Biochemist: The target is a TIGR02646 family protein from Sphingobacteriales, possibly just one domain of it, and the binder is a 70-residue minibinder.

Target sequence: MIFVERTAKPQVLYRNEMSWTAAIVAAKKNFDNNSSENNKRALDKAIKKYGNNEIKQVLIKMFHGKCAFCESYIENVDYGDIEHFKPKSKFPELAVTWSNLLLSCKKCNGAGQKGDNWPEPSEGGPLINPCEENPEDFFEFEFDEKTLMSIVIPINERGNASEKIYGLNKHTLLIDRKNMFRCW

Starting binder: SELKRRIRKAFRLAVQGKDPKEIIELMEEIKNDPEAPPNNFPLQRIYQLASEFMSEKERKRLKKILNEIQ

Where is the site?

Structural biologist: It spans target strands from Glu140 to Pro154, nearby loops, and helical residues including Glu157, Asn160, Glu163 and Lys164. The binder faces it with helices 1 and 3. All structures and binding changes here are computed, not measured. Each step makes replacements in the binder and is compared with the reference, the best design so far.

Biochemist: Take phenylalanine 11 to isoleucine with glutamine 44 to arginine. Phe11 rests on target Ile151, Ile153 and Pro154, while Gln44 grazes target Asn160. Variant and reference bind about equally: true or false?

Structural biologist: False; predicted binding is far worse, with no reliable pose. Isoleucine may cover that nonpolar patch poorly, but either replacement could be responsible.

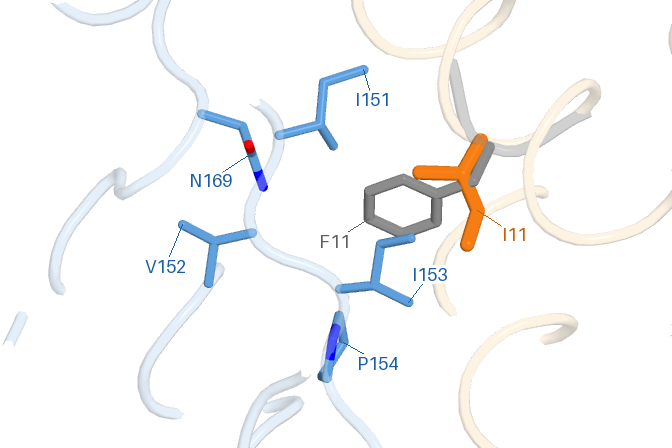
Phenylalanine 11 to isoleucine, overlaid on the reference pose near target Ile151, Ile153 and Pro154, with the old side chain gray, the new one orange and target residues blue. In every panel, a dashed line is a polar contact in that particular model; the discussion ignores those that don't recur across predictions.

Biochemist: Val15, on helix 1, touches target Asn169 and Leu174. Is binding lower or higher after valine 15 to glutamate?

Structural biologist: Lower, by prediction, and the binder's placement becomes uncertain. Pressing a charge against a partly nonpolar surface probably costs it favorable contact with water.

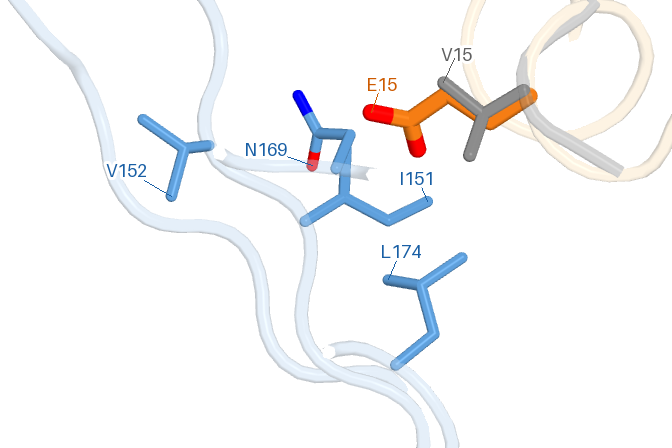
Valine 15 to glutamate, overlaid on the reference pose near target Ile151, Asn169 and Leu174.

Biochemist: Lys4 forms a salt bridge with target Glu140, and Pro42 lies against target Ile153. Can I order lysine 4 to asparagine with proline 42 to valine without losing binding?

Structural biologist: Yes, predicted binding holds steady, and the reference stays. Asn4 has no lasting contact and Val42 brushes target Pro154. Binder Gln16 gains a hydrogen bond to target Asp144, while Arg12 loses its bridge there. The Lys4 bridge seems dispensable, unless other changes compensate.

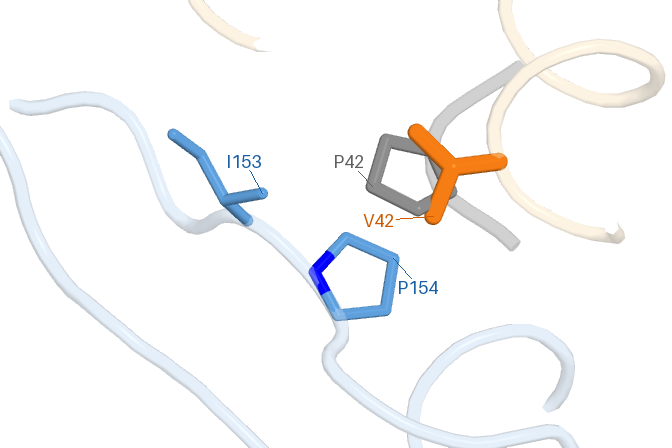
Proline 42 to valine, beside target Ile153 and Pro154.

Biochemist: Gln16 touches target Met149, and Gln48 skims target Asn160 and Lys164. Would glutamine 16 to arginine with glutamine 48 to glutamate help or hurt?

Structural biologist: Help, in the model, so this becomes the reference. Arg16 takes over the salt bridge to target Asp144 from binder Arg12, and Glu48 pairs with target Lys164. Complementary charges on both helices plausibly explain the gain, though their shares are unknown.

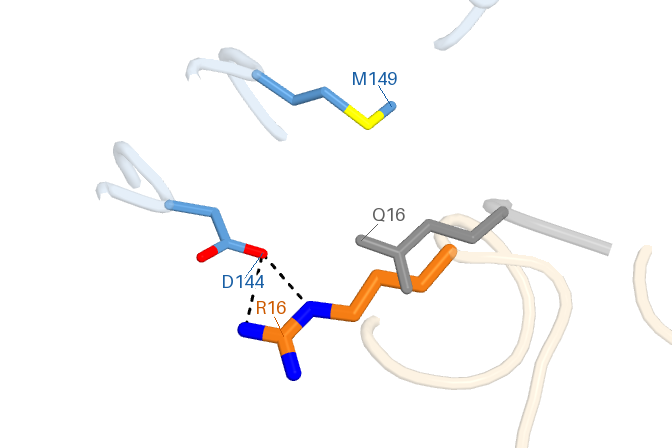
Glutamine 16 to arginine, with target Asp144 and Met149.

Biochemist: On helix 3, Phe41 lies against target Glu157 and Asn160, and Glu48 has that bridge to Lys164. Verdict on phenylalanine 41 to lysine with glutamate 48 to alanine?

Structural biologist: Predicted to be strongly detrimental, with no dependable pose. Removing an aromatic face and a charge pair together probably loosens helix 3.

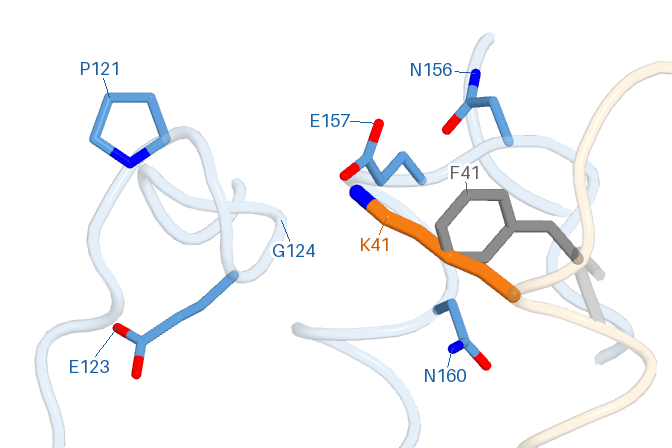
Phenylalanine 41 to lysine, overlaid on the reference pose near target Asn156, Glu157 and Asn160.

Biochemist: Consider phenylalanine 11 to leucine, valine 15 to threonine, arginine 16 to serine and phenylalanine 41 to tyrosine. On the target, Phe11 covers its patch plus Glu163, Val15 touches Ile151 and Asn169, Arg16 bridges to Asp144, and Phe41 meets Glu157 and Asn160. Does the variant attach better?

Structural biologist: No, it is expected to attach far less well, and its position is unresolved. Helix 1 gives up a ring, some nonpolar character and a charge, so blame can't be assigned.

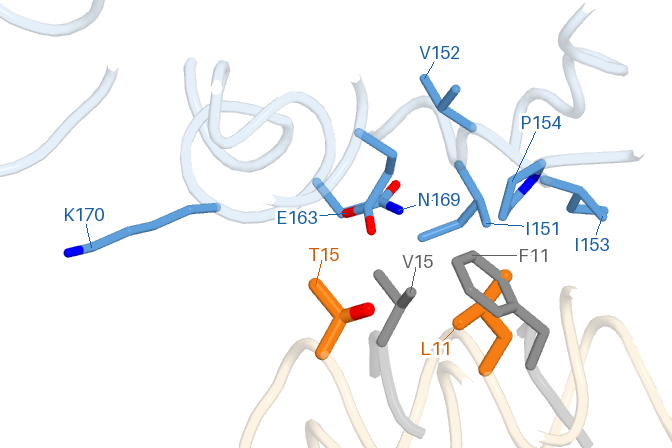
Phenylalanine 11 to leucine and valine 15 to threonine, near target Ile151, Ile153, Pro154 and Asn169.

Biochemist: Next, arginine 12 to glutamate with glutamate 48 to arginine. Arg12 pairs with target Glu142 and leans on Ile151; Glu48 pairs with target Lys164. I claim binding stays about equal. True or false?

Structural biologist: False; computed binding is much worse, and no convincing complex emerges. Each reversal would put like charges together, so repulsion at either position is a likely cause.

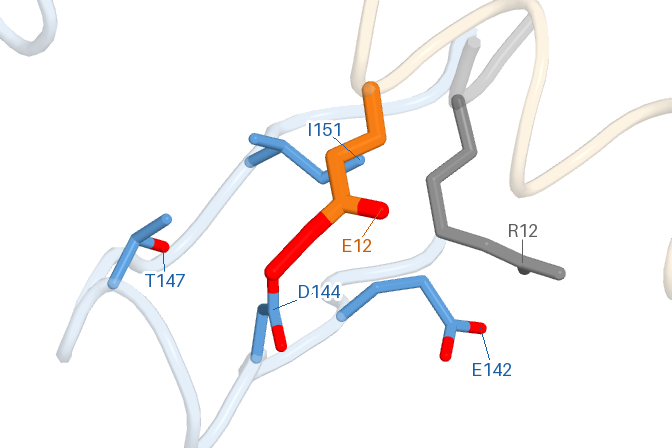
Arginine 12 to glutamate, near target Glu142, Asp144 and Ile151.

Biochemist: Phe11 contacts target Ile151, Ile153, Pro154 and Glu163. Is binding lower or higher after phenylalanine 11 to alanine alone?

Structural biologist: Far lower in the prediction, without a trustworthy pose. This isolates position 11: a methyl group presumably leaves bare the surface that the ring covers.

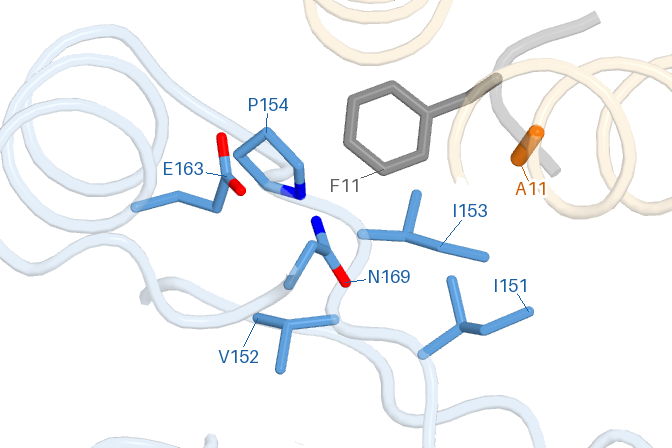
Phenylalanine 11 to alanine, near target Ile151, Ile153, Pro154 and Glu163.

Biochemist: Pro42, on helix 3, now only grazes target Pro154 and Asn160. Can I order proline 42 to isoleucine without losing binding?

Structural biologist: Yes, predicted binding improves, making this the reference. Ile42 settles against target Pro154, binder Phe41 gains contact with target Pro154 and Asn156, and binder Arg8 bridges to target Glu142, although Phe11 leaves target Glu163. The larger nonpolar side chain may seat the helix better.

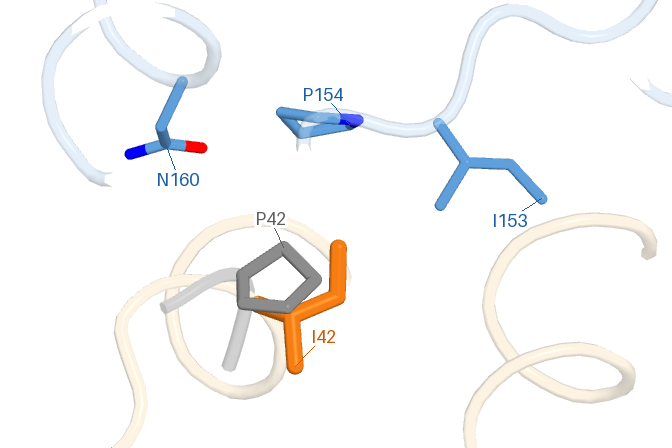
Proline 42 to isoleucine, with target Ile153, Pro154 and Asn160.

Biochemist: Pro37 has no stable target contact, while Phe41 lies along target Pro154, Ile155, Asn156, Glu157 and Asn160. Would proline 37 to lysine with phenylalanine 41 to tryptophan help or hurt?

Structural biologist: The model says help, and both enter the reference. Lys37 stays off the target, and Trp41 touches the same residues as before. Its broader ring may cover them more fully, but an indirect effect of Lys37 is also possible.

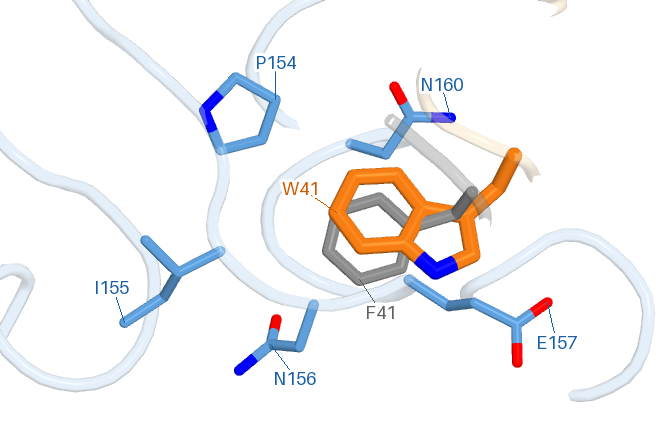
Phenylalanine 41 to tryptophan, along target Pro154 to Glu157 and Asn160.

Biochemist: Arg16 bridges to target Asp144, Lys37 is free, Trp41 covers that stretch, and Ile42 now just brushes target Ile153 and Pro154. Verdict on arginine 16 to glutamine, lysine 37 to glutamine, tryptophan 41 to phenylalanine and isoleucine 42 to proline?

Structural biologist: Heavily detrimental, as modelled. Gln16 hydrogen-bonds to target Asp144 and touches Ile151, Gln37 is free, and Pro42 meets target Pro154, but Phe41 merely skims target Asn160. Lost packing on helix 3 may matter, though this undoes several earlier replacements at once.

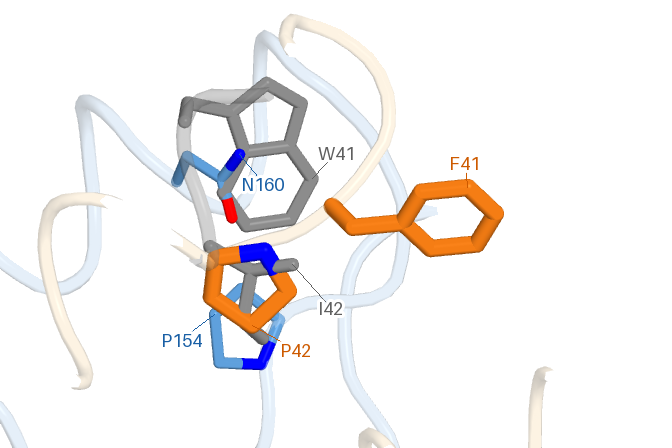
Tryptophan 41 to phenylalanine and isoleucine 42 to proline, with the reference overlaid on the variant's pose near target Pro154 and Asn160.

Biochemist: Phe11 sits on target Ile151, Ile153 and Pro154. Does the binder attach better after phenylalanine 11 to leucine by itself?

Structural biologist: No, predicted attachment is far weaker. Leu11 reaches only target Ile153. Being nonpolar seems insufficient here; the patch apparently needs the ring's breadth.

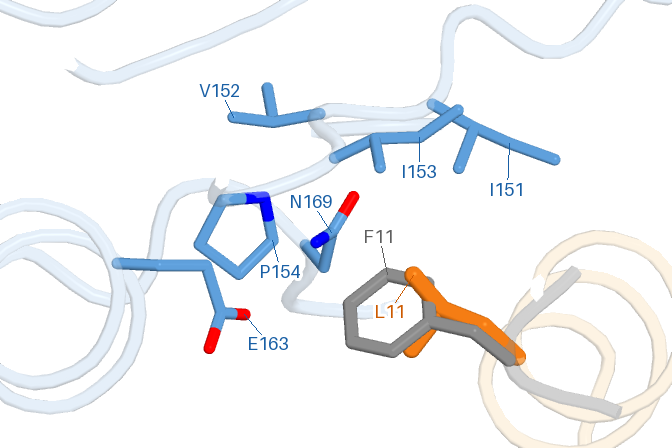
Phenylalanine 11 to leucine, near target Ile151, Ile153 and Pro154.

Biochemist: Now phenylalanine 11 to proline with leucine 49 to valine. Phe11 covers that same patch, and Leu49 has no regular target contact. Binding is about equal: true or false?

Structural biologist: False; it is predicted to be far worse, with no settled pose. Proline removes the aromatic ring and may kink helix 1, while Val49's part is unknown.

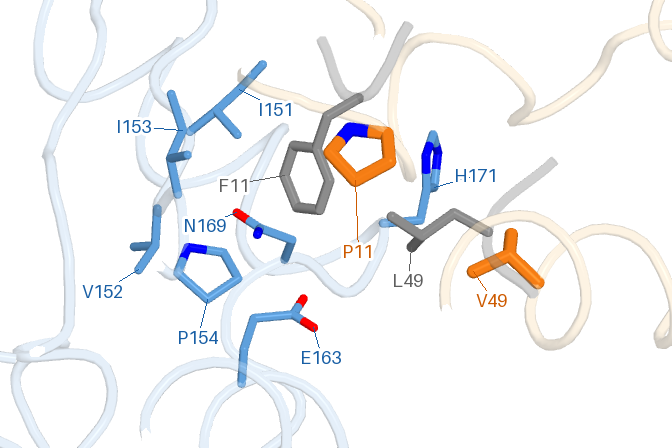
Phenylalanine 11 to proline and leucine 49 to valine, with target Ile151, Ile153, Pro154 and His171.

Biochemist: Take arginine 16 to methionine, lysine 21 to glutamate, proline 38 to lysine and glutamine 44 to asparagine. Of these, only Arg16 holds the target, through Asp144. Is binding lower or higher?

Structural biologist: Higher, computationally, so all four join the reference. Met16 lies against target Thr147 and Ile151, and binder Phe11 regains target Glu163. The other new residues make no lasting contact. Nonpolar packing may outweigh an exposed salt bridge, but Met16 isn't tested alone.

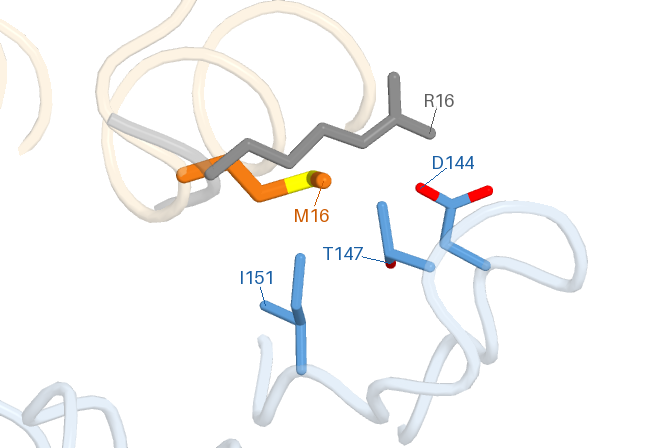
Arginine 16 to methionine, with target Asp144, Thr147 and Ile151.

Biochemist: Neither Arg5, on helix 1, nor Glu22, on helix 2, engages the target. Can I order arginine 5 to glutamate with glutamate 22 to lysine without losing binding?

Structural biologist: Yes, predicted binding is essentially unchanged, and the reference stands. Binder Arg45 slips off target Asn160, but both new residues stay clear of the interface, probably why these reversals are tolerated.

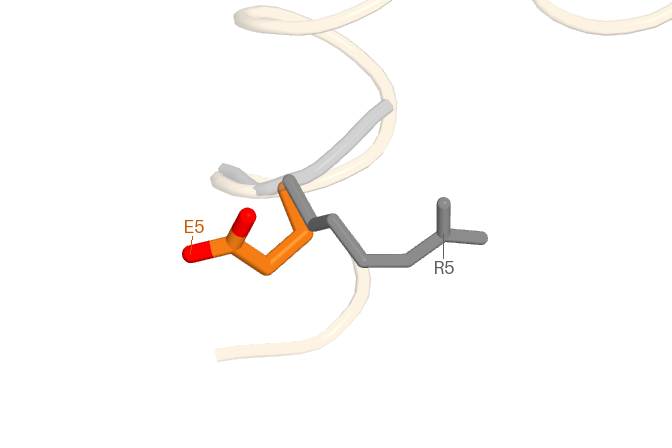
Arginine 5 to glutamate, with no target residue close enough to draw.

Biochemist: Consider phenylalanine 11 to valine, valine 15 to alanine, lysine 18 to phenylalanine and tryptophan 41 to leucine. On the target, Phe11 covers its patch, Val15 meets Ile151 and Asn169, the loop residue Lys18 grazes Thr147, and Trp41 lines its stretch with a backbone hydrogen bond to Asn160. Help or hurt?

Structural biologist: Hurt badly, according to the prediction, which finds no credible placement. Both aromatic contacts and Val15 shrink together, and given the earlier steps, losing Phe11 might suffice.

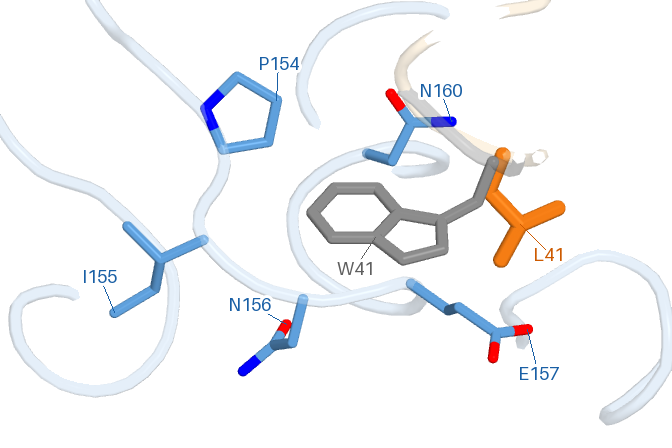
Tryptophan 41 to leucine, overlaid on the reference pose along target Pro154 to Glu157 and Asn160.

Biochemist: Glu22 and Asn39 have no persistent target contact in the reference. Verdict on glutamate 22 to lysine with asparagine 39 to phenylalanine?

Structural biologist: Neutral in the model, so neither is kept. Neither new residue engages the target; binder Ile42 gains contact with target Pro154, and Lys4 loses its bridge to target Glu140. An extra ring seems to add little unless it reaches the target.

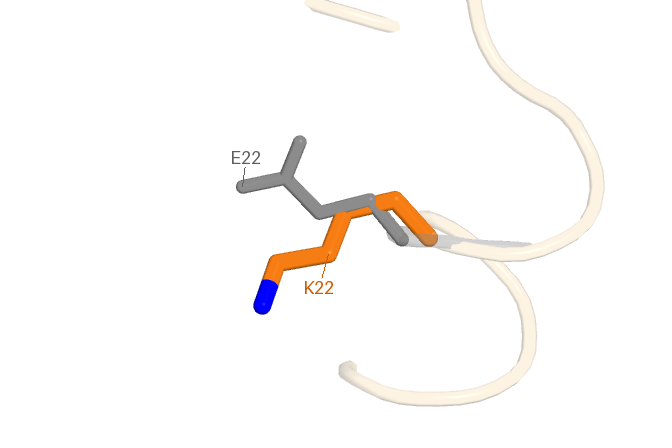
Glutamate 22 to lysine, with no target residue near enough to show.

Biochemist: Which design comes out best overall?

Structural biologist: The one carrying Met16, Glu21, Lys37, Lys38, Trp41, Ile42, Asn44 and Glu48. It is predicted to bind far better than the start, and its modelled interface is confident.

Final binder: SELKRRIRKAFRLAVMGKDPEEIIELMEEIKNDPEAKKNNWILNRIYELASEFMSEKERKRLKKILNEIQ

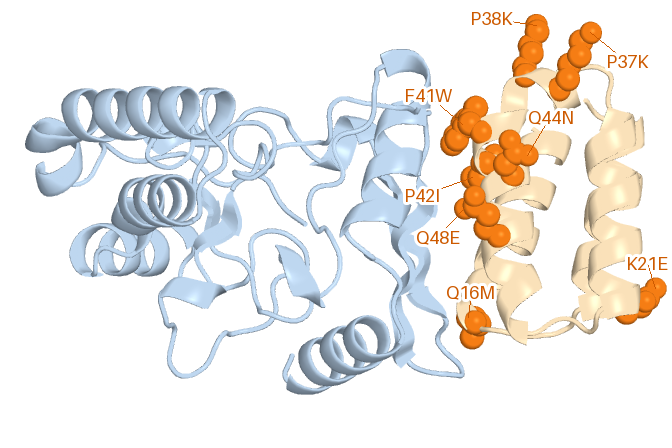
The final complex, with the target pale blue, the binder pale orange and side chains that differ from the start as orange spheres.

Biochemist: So what does this target want from a binder?

Structural biologist: The predictions favor two aromatic contacts. The clearest is binder Phe11 on target Ile151, Ile153 and Pro154. The other is position 41, tryptophan in the best design, along target Pro154 to Glu157 and Asn160. Nonpolar side chains support them: Val15 and Met16 by target Ile151, and isoleucine rather than proline at 42, although its own contact comes and goes.

Around these, the favored designs match charges: binder Arg8 and Arg12 face target Glu140 and Glu142, binder Arg45 meets target Glu163, and binder Glu48 meets target Lys164. The Lys4 bridge looks optional, and positions 5 and 22 tolerate reversed charges together. The predictions argue against shrinking Phe11, putting glutamate at 15, and, on evidence from combined replacements, removing the ring at 41 or reversing the charges at 12 and 48.